Student: What is the target, and where is its site?

Tutor: It is a bacterial protein containing a toxin co-regulated pilus biosynthesis protein Q C-terminal domain. The site spans a long loop near the N-terminus, several strands and the end of a helix.

Student: Here is the target sequence: MMRCAAGILVAAALSCPASAEESPIDFVSGPLAGAAARNAKHEEAQASEGSGVVRTDTATFEAGGLFAFVDWSRLPGGYHWRSTDRIGSLTTWLQRALKATGYTVVRGDRTTVNSYLTQYRIISLTGSGDRCGVFDMQRTNHLIQGAVCVPNGGEVPLLAVLQGLSIDNVIGP

And here is the starting antibody Fv: VH: QVQLVQSGAEVKKPGSSVKVSCKASGYTFKFSDMHWVRQAPGQGLEWIGYIFPLFDNAEYNQNFKDKATITADESTNTAYMELSSLRSEDTAFYFCARLEITSSYWGQGTTVTVSS VL: DIQLTQSPSSLSASVGDRVTMSCKSSQSRGGSRRSKRRLAWYQQKPGKAPKLLIYWASKRQSGVPSRFSGSGSGTDFTLTISSLQPEDIATYYCHQNKNPPTFGGGTKLEIK

The two are predicted to dock like this:
């Protein structure tokens, strides 16, 4: 995993150039409405199967004790993400990013949020008891992934947060 | 209740450094930004930077990238700001703050005086 | 980075007057909905830490008197005090929380 696309936490400290551009990821309603996008990065990588350039934007958000991480990856128009189950690898990545020794799955479901097919899990992190909603949302050439975390067993308002997610011409209430 | 308690006033010579602390209580330290703001005598508010303690990730105002270093210690719920290579122009009142969307919480401020 | 320009830099008015002050953002109009959600007004009285008055450009914080109101969108924002009171002596700052966050230069309000 050598490419600058490591805008995921693991490679964020490497020497890859980070974008100084304003993040396209925003929240217009719900618990994170008005939160500033922080740690914003933009990356581009050539897709290995010749589908052109994959563009990825990532950012973090906080408000009222909630923490969120959002990754928006898109293929060129006319291409589609494969329908694959990515929630397991996302959960493993989150566990490592939060330095947890393990987790338990509290629940999981599939739904639709603002026309995006949405798979999610609520997990409880071993040790801290922090809870996170891990999510994977897709529609056509767009993939939106991430997590929403609250401390020490708190209720994760995942769907309320995701309903407020806005990216111009991509997703929104 | 949220409280931010800062370390006491400092008098420093030019060329030295100073480290100001901000001890937080009443909220979950690791999930919230801690900002630092400067106010020189008779002047306006100037944002220095913030840290997100969970990832130990700091962002800075361009004018302070070579002046300030912001860190956090989750085990003590304390944020720190170190100012290096102090000059008389660094004489100011320094605040730590949580700048929430619908609320704000400020420390009492720390005076740093740089004089020969 | 977004620069916030406040005007006037100082202002003197009588008790009971309607007072307005301006905050102009350097960012283009393309993000007008987002700019509202990120724009706040702070009041700082002498010797005190700043206090949040208005968030989301127009929403009053709990405990803020109804004589204070905020308006605007895009790049132009206004704070209004409908009937100035003696306790409103302060410096007023606009603030935006888009990364990096910035403060305006302030408007110092005095009473004649």
């Amino acid at each position: 995993m050598m490419r600058c696309a490591a805008g995921i936490l693991v490679a964020a400290a490497l020497s890859c150039p980070a974008s100084a551009e304003e993040s396209p990821i925003d929240f217009v309603s719900g618990p994170l409405a008005g939160a500033a996008a922080r740690n914003a990065k933009h990356e581009e990588a050539q897709a290995s199967e010749g589908s052109g350039v994959v563009r990825t934007d990532t950012a973090t958000f906080e408000a009222g004790g909630l923490f969120a991480f959002v990754d928006w990856s898109r293929l060129p128009g006319g291409y589609h993400w494969r329908s694959t189950d990515r929630i397991g690898s996302l959960t493993t990545w989150l566990q490592r990013a939060l330095k947890a020794t393990g987790y338990t799955v509290v629940r999981g479901d599939r739904t639709t949020v603002n026309s995006y097919l949405t798979q999610y899990r609520i997990i409880s992190l071993t040790g801290s008891g922090d809870r996170c909603g891990v999510f994977d949302m897709q529609r056509t050439n767009h993939l939106i992934q991430g997590a929403v975390c609250v401390p020490n067993g708190g209720e994760v308002p995942l769907l309320a947060v995701l309903q407020g997610l806005s990216i111009d011409n991509v997703i929104g209430p | 209740q949220v409280q931010l308690v800062q370390s006491g006033a400092e008098v420093k010579k030019p060329g030295s450094s100073v480290k100001v602390s901000c001890k937080a209580s009443g909220y979950t330290f690791k999930f919230s930004d801690m900002h630092w703001v400067r106010q020189a005598p008779g002047q306006g508010l100037e944002w220095i930077g913030y840290i997100f303690p969970l990832f130990d990730n700091a962002e800075y105002n361009q004018n302070f990238k070579d002046k300030a270093t912001i860190t956090a210690d989750e085990s003590t719920n304390t944020a720190y700001m170190e100012l290096s290579s102090l000059r008389s122009e660094d004489t100011a009142f320094y605040f730590c703050a949580r700048l929430e969307i619908t609320s704000s919480y400020w420390g009492q401020g720390t005076t740093v005086t740089v004089s020969s | 980075d977004i620069q916030l320009t406040q005007s006037p830099s100082s202002l003197s008015a009588s008790v009971g007057d309607r007072v307005t002050m301006s905050c102009k953002s350097s960012q283009s109009r393309g993000g007008s909905r987002r700019s509202k959600r990120r724009l706040a007004w702070y009041q700082q009285k002498p010797g005190k830490a700043p206090k949040l008055l208005i968030y989301w450009a127009s929403k009053r914080q709990s405990g803020v008197p109804s004589r204070f109101s905020g308006s605007g969108s895009g790049t132009d924002f206004t704070l209004t005090i409908s009937s100035l009171q003696p306790e409103d002596i302060a410096t007023y700052y606009c603030h935006q929380n888009k990364n990096p966050p910035t403060f305006g230069g302030g408007t110092k309000l005095e009473i004649k």

How do we compare designs?

Tutor: Each round is judged against the template, the best design so far. All structures and outcomes are computed predictions of the interface, not measurements. Numbering runs sequentially along each chain. Antibody residues are marked heavy or light, and the rest are the target's.

Student: We begin with heavy E100Y and light R37V. Heavy Glu100 hydrogen-bonds to the Gly64 backbone near like-charged Glu62, while light Arg37 pairs with Asp26 and contacts Phe27, Val28 and Gly34. What happens?

Tutor: Predicted binding is weaker. The tyrosine rests against Glu62 and Ala63, but the valine has no steady contact, the pose shifts, and neighbouring light-chain salt bridges disappear. Either substitution could be responsible.

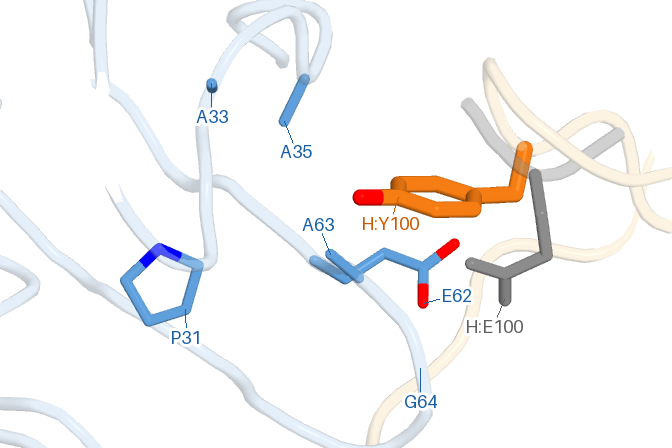
Heavy E100Y near Glu62, Ala63 and Gly64, with the old side chain gray, the new one orange and target residues blue. The close-ups each come from a single predicted structure, whose polar contacts are dashed; a bond that most other predictions lack is treated as absent in the text.

Student: Heavy Phe52 lies against Phe67. What about heavy F52I?

Tutor: The predicted effect is negative. Isoleucine touches Arg38 instead of Phe67, so its shape, branched close to the backbone, may fit this aromatic patch poorly.

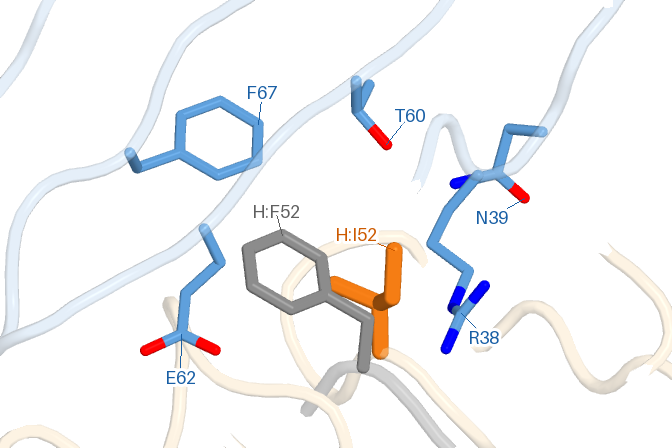
Heavy F52I with Arg38, Thr60 and Phe67.

Student: And heavy D33T? The aspartate forms a salt bridge with Arg38 and sits against Glu62.

Tutor: This is predicted to be advantageous and becomes the template. Threonine hydrogen-bonds to Glu62 through both side chain and backbone. Replacing repulsion between two acids with hydrogen bonds probably outweighs the lost salt bridge.

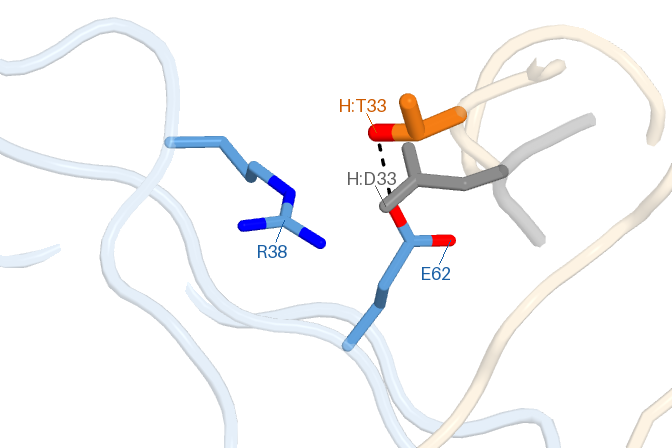
Heavy D33T with Arg38 and Glu62.

Student: Heavy Glu100, still near Glu62, now touches Ala63 and bonds to the Gly64 and Gly65 backbones. What does heavy E100K do?

Tutor: Predicted binding is far weaker. Lysine lies against Glu62 and Ala63 and keeps the Gly64 bond, but forms no salt bridge. The Gly65 bond goes, as do heavy Phe55's contacts with Asn39 and Thr60. Those losses may contribute, though they don't clearly explain so large a drop.

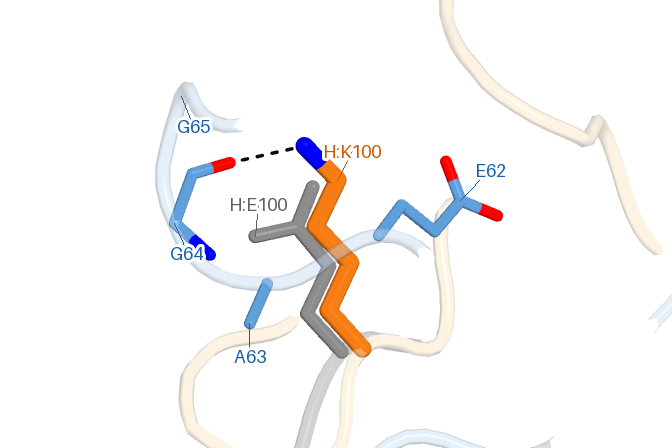
Heavy E100K with Glu62, Ala63, Gly64 and Gly65.

Student: Light Arg34 forms salt bridges with Asp26 and Asp168. How does light R34K fare?

Tutor: It is predicted to be tolerated, and the template stays. Lysine keeps only the Asp168 bridge. Perhaps other nearby arginines supply enough positive charge for Asp26.

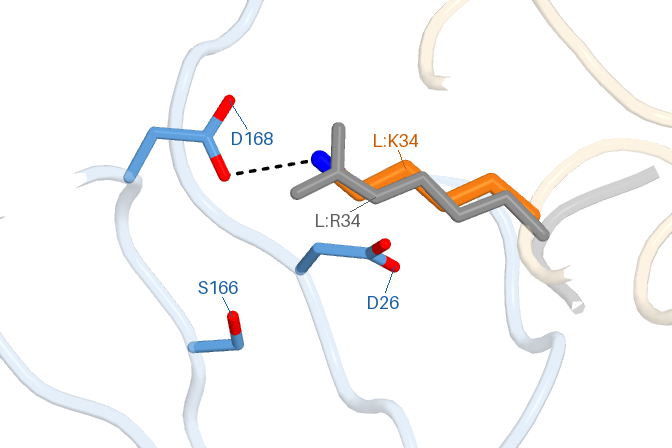
Light R34K with Asp26 and Asp168.

Student: What about heavy F55L, where the ring contacts Asn39, Thr60 and Phe69?

Tutor: Predicted binding hardly changes, so the template keeps phenylalanine. Leucine touches only Asn39, suggesting that the ring's other contacts add little.

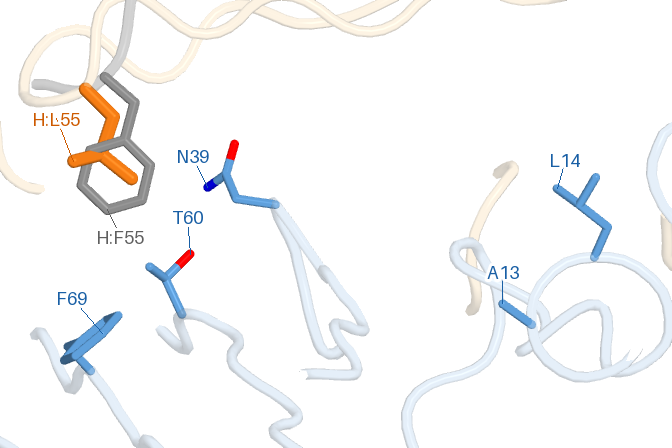
Heavy F55L with Asn39, Thr60 and Phe69.

Student: The next round combines heavy N57D and light K98G. The asparagine hydrogen-bonds to Asn39, and the lysine leans on Glu22.

Tutor: The predicted effect is positive, and both enter the template. Heavy Asp57 touches Asn39 and forms a salt bridge with Lys41, while the light Gly98 backbone bonds to Arg38. Charge pairing and glycine's flexibility could each help, but their contributions can't be separated.

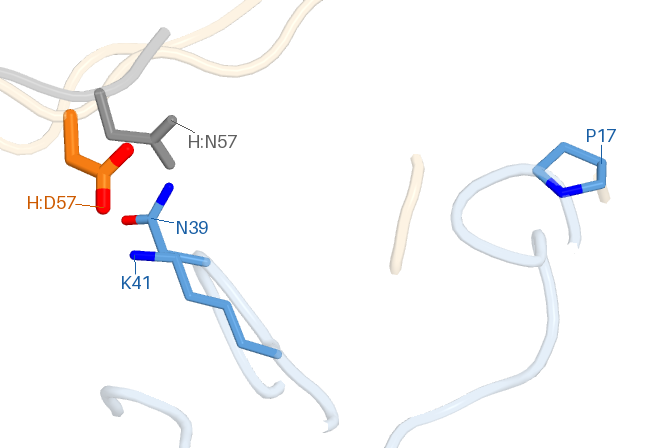
Heavy N57D with Asn39 and Lys41.

Student: Heavy Phe52 rests on Phe67 in this template. What happens with heavy F52L?

Tutor: Predicted binding is stronger, so leucine is carried forward. It keeps the Phe67 contact and adds Thr60. Leucine branches farther from the backbone than isoleucine, which may suit this surface, although isoleucine was tried in an earlier template.

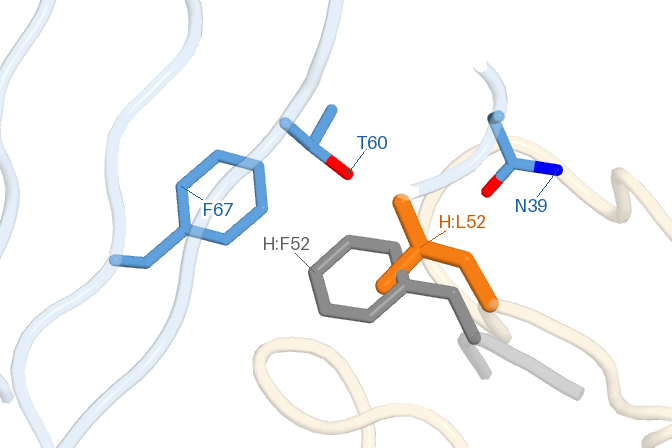
Heavy F52L with Thr60 and Phe67.

Student: How about heavy F31Y with heavy T33D? The phenylalanine contacts Phe67, Asp130 and Cys149, while the threonine touches Arg38 and bonds to Glu62.

Tutor: Together they are predicted to be damaging. Tyrosine preserves the packing and adds a hydrogen bond to Asp130. Aspartate bonds to Asn39, but loses the side-chain bond to Glu62 and puts negative charge beside it again. That repulsion is a plausible cause, given the earlier result at this position, but tyrosine's own effect is unknown.

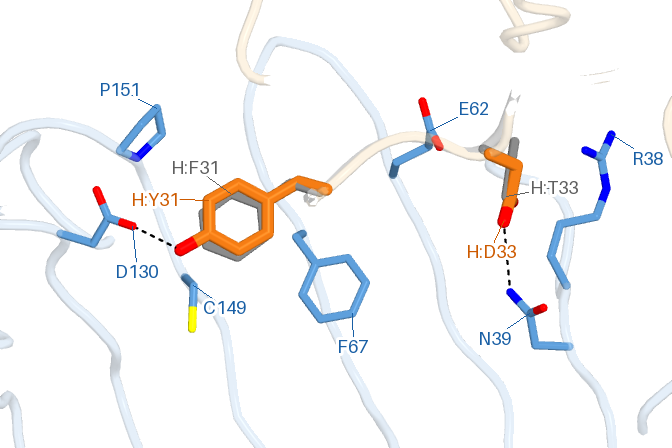
Heavy F31Y and heavy T33D with Arg38, Glu62, Phe67 and Asp130.

Student: Light Arg38 pairs with Glu22 and bonds to the Ala35 backbone. What follows from light R38H?

Tutor: The predicted effect is neutral, leaving the template as it is. Histidine settles against Ala36, and light Arg34 picks up a salt bridge with Glu22, which may compensate.

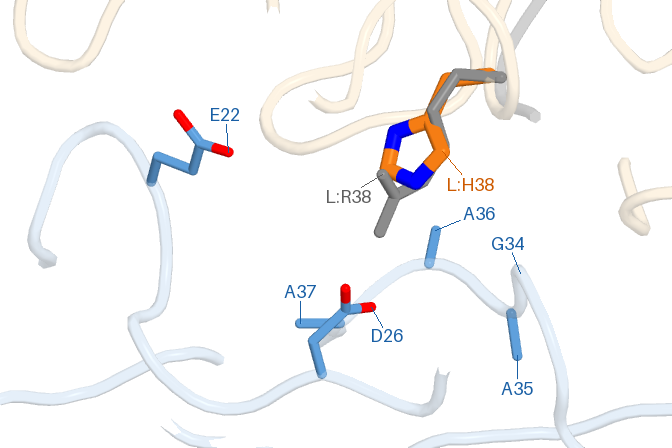
Light R38H with Glu22, Ala35 and Ala36.

Student: And light R37S? That arginine pairs with Asp26, bonds to the Phe27 backbone and touches Gly34.

Tutor: It is predicted to be tolerated, but isn't adopted. Serine makes no lasting contact. However, light Lys36 now reaches Ala33 and light Arg38 bonds to the Gly34 backbone, so this loop seems able to redistribute its contacts.

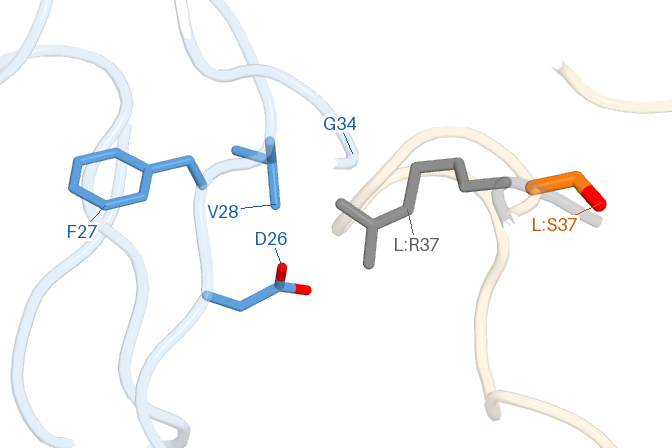
Light R37S with Asp26, Phe27 and Gly34.

Student: Light Ser35 has no stable contact with the target. What does light S35L do?

Tutor: Predicted binding stays about level, and the template is unchanged. Leucine finds no partner either, which probably explains why the added bulk matters little.

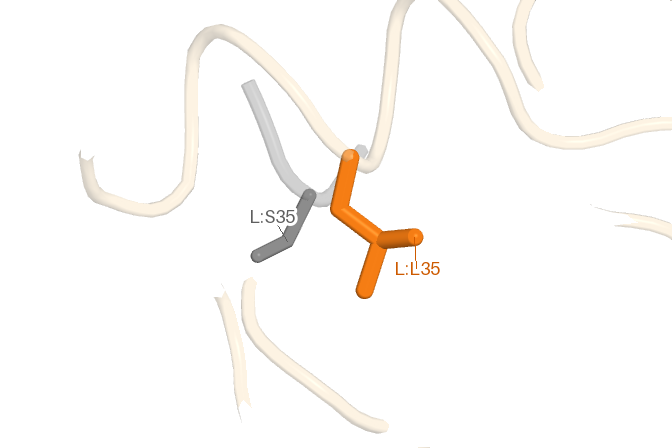
Light S35L, with no target residue near enough to show.

Student: Consider heavy T33R with heavy D57Q. The threonine contacts Arg38 and bonds to Glu62, and the aspartate engages Asn39 and Lys41.

Tutor: For this pair, the predicted effect is negative. Arginine gains a salt bridge with Glu62 and hydrogen bonds to Asn39 and Thr60, but glutamine only grazes Asn39 and loses Lys41. Heavy Leu52 and heavy Phe55 also lose touch with Thr60. The cost could come from the missing Lys41 bridge, crowding by arginine, or both.

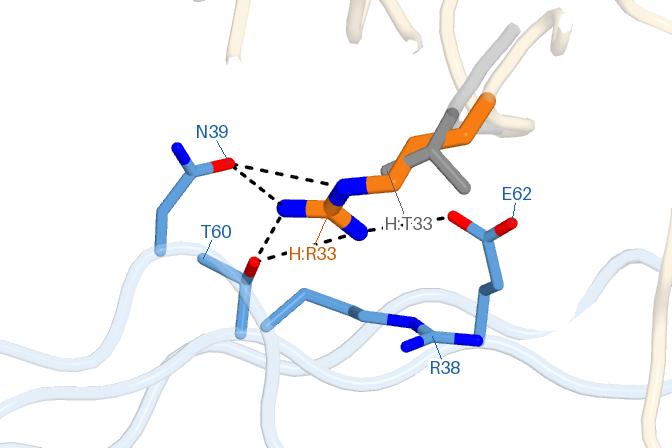
Heavy T33R with Arg38, Asn39, Thr60 and Glu62.

Student: What about heavy H35W with light R38T? The histidine just brushes the target's Arg38, while light Arg38 engages Glu22 and the Ala35 backbone.

Tutor: The combination is predicted to be damaging. Tryptophan presses against the target's Arg38, threonine has no steady partner, and light Arg34 again pairs with Glu22. Since histidine is tolerated at light position 38, tryptophan's bulk is a suspect, but neither substitution is tested alone.

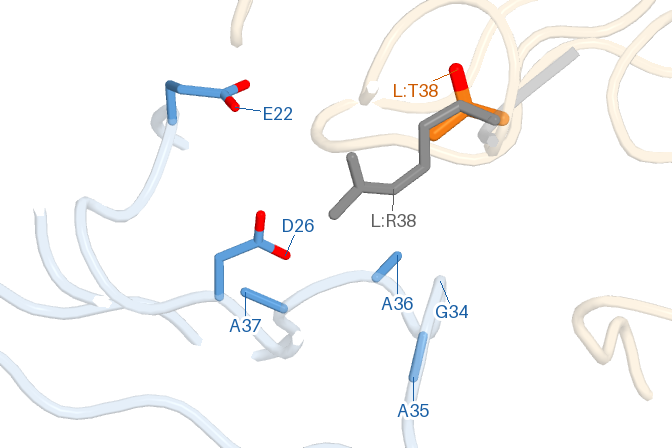
Light R38T with Glu22, Ala35 and Ala36.

Student: Which design comes out best overall?

Tutor: The template carrying heavy D33T, heavy F52L, heavy N57D and light K98G. Its predicted binding is far stronger than the starting design's, and its interface is modelled with confidence.

Its sequence is: VH: QVQLVQSGAEVKKPGSSVKVSCKASGYTFKFSTMHWVRQAPGQGLEWIGYILPLFDDAEYNQNFKDKATITADESTNTAYMELSSLRSEDTAFYFCARLEITSSYWGQGTTVTVSS VL: DIQLTQSPSSLSASVGDRVTMSCKSSQSRGGSRRSKRRLAWYQQKPGKAPKLLIYWASKRQSGVPSRFSGSGSGTDFTLTISSLQPEDIATYYCHQNGNPPTFGGGTKLEIK

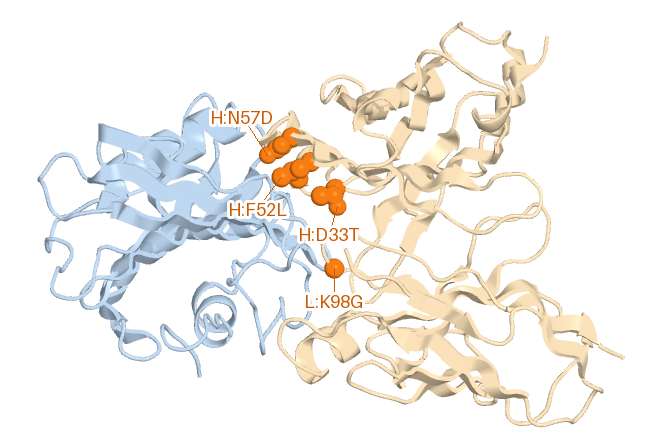
The final complex, with the target pale blue, the antibody pale orange and side chains that differ from the start as orange spheres.

Student: So what does this target want from a binder?

Tutor: The predictions favor a small, neutral hydrogen-bonding residue, threonine, at heavy position 33 beside Glu62, and leucine at heavy position 52 against Thr60 and Phe67. Heavy Phe31, heavy Leu54 and heavy Phe55 extend that hydrophobic surface, with leucine also tolerated at heavy position 55. Aspartate at heavy position 57, facing Lys41, is favored jointly with glycine at light position 98, whose backbone meets the target's Arg38.

Arginines in the first light-chain binding loop complement Glu21, Glu22 and Asp26, although light Arg34, light Arg37 and light Arg38 each tolerate the replacement tried there alone.

The predictions argue against aspartate at heavy position 33, isoleucine at heavy position 52 and especially lysine in place of heavy Glu100, despite the acid nearby. Bulky replacements at heavy positions 33, 35 and 100 also deserve caution, though that evidence comes from paired substitutions.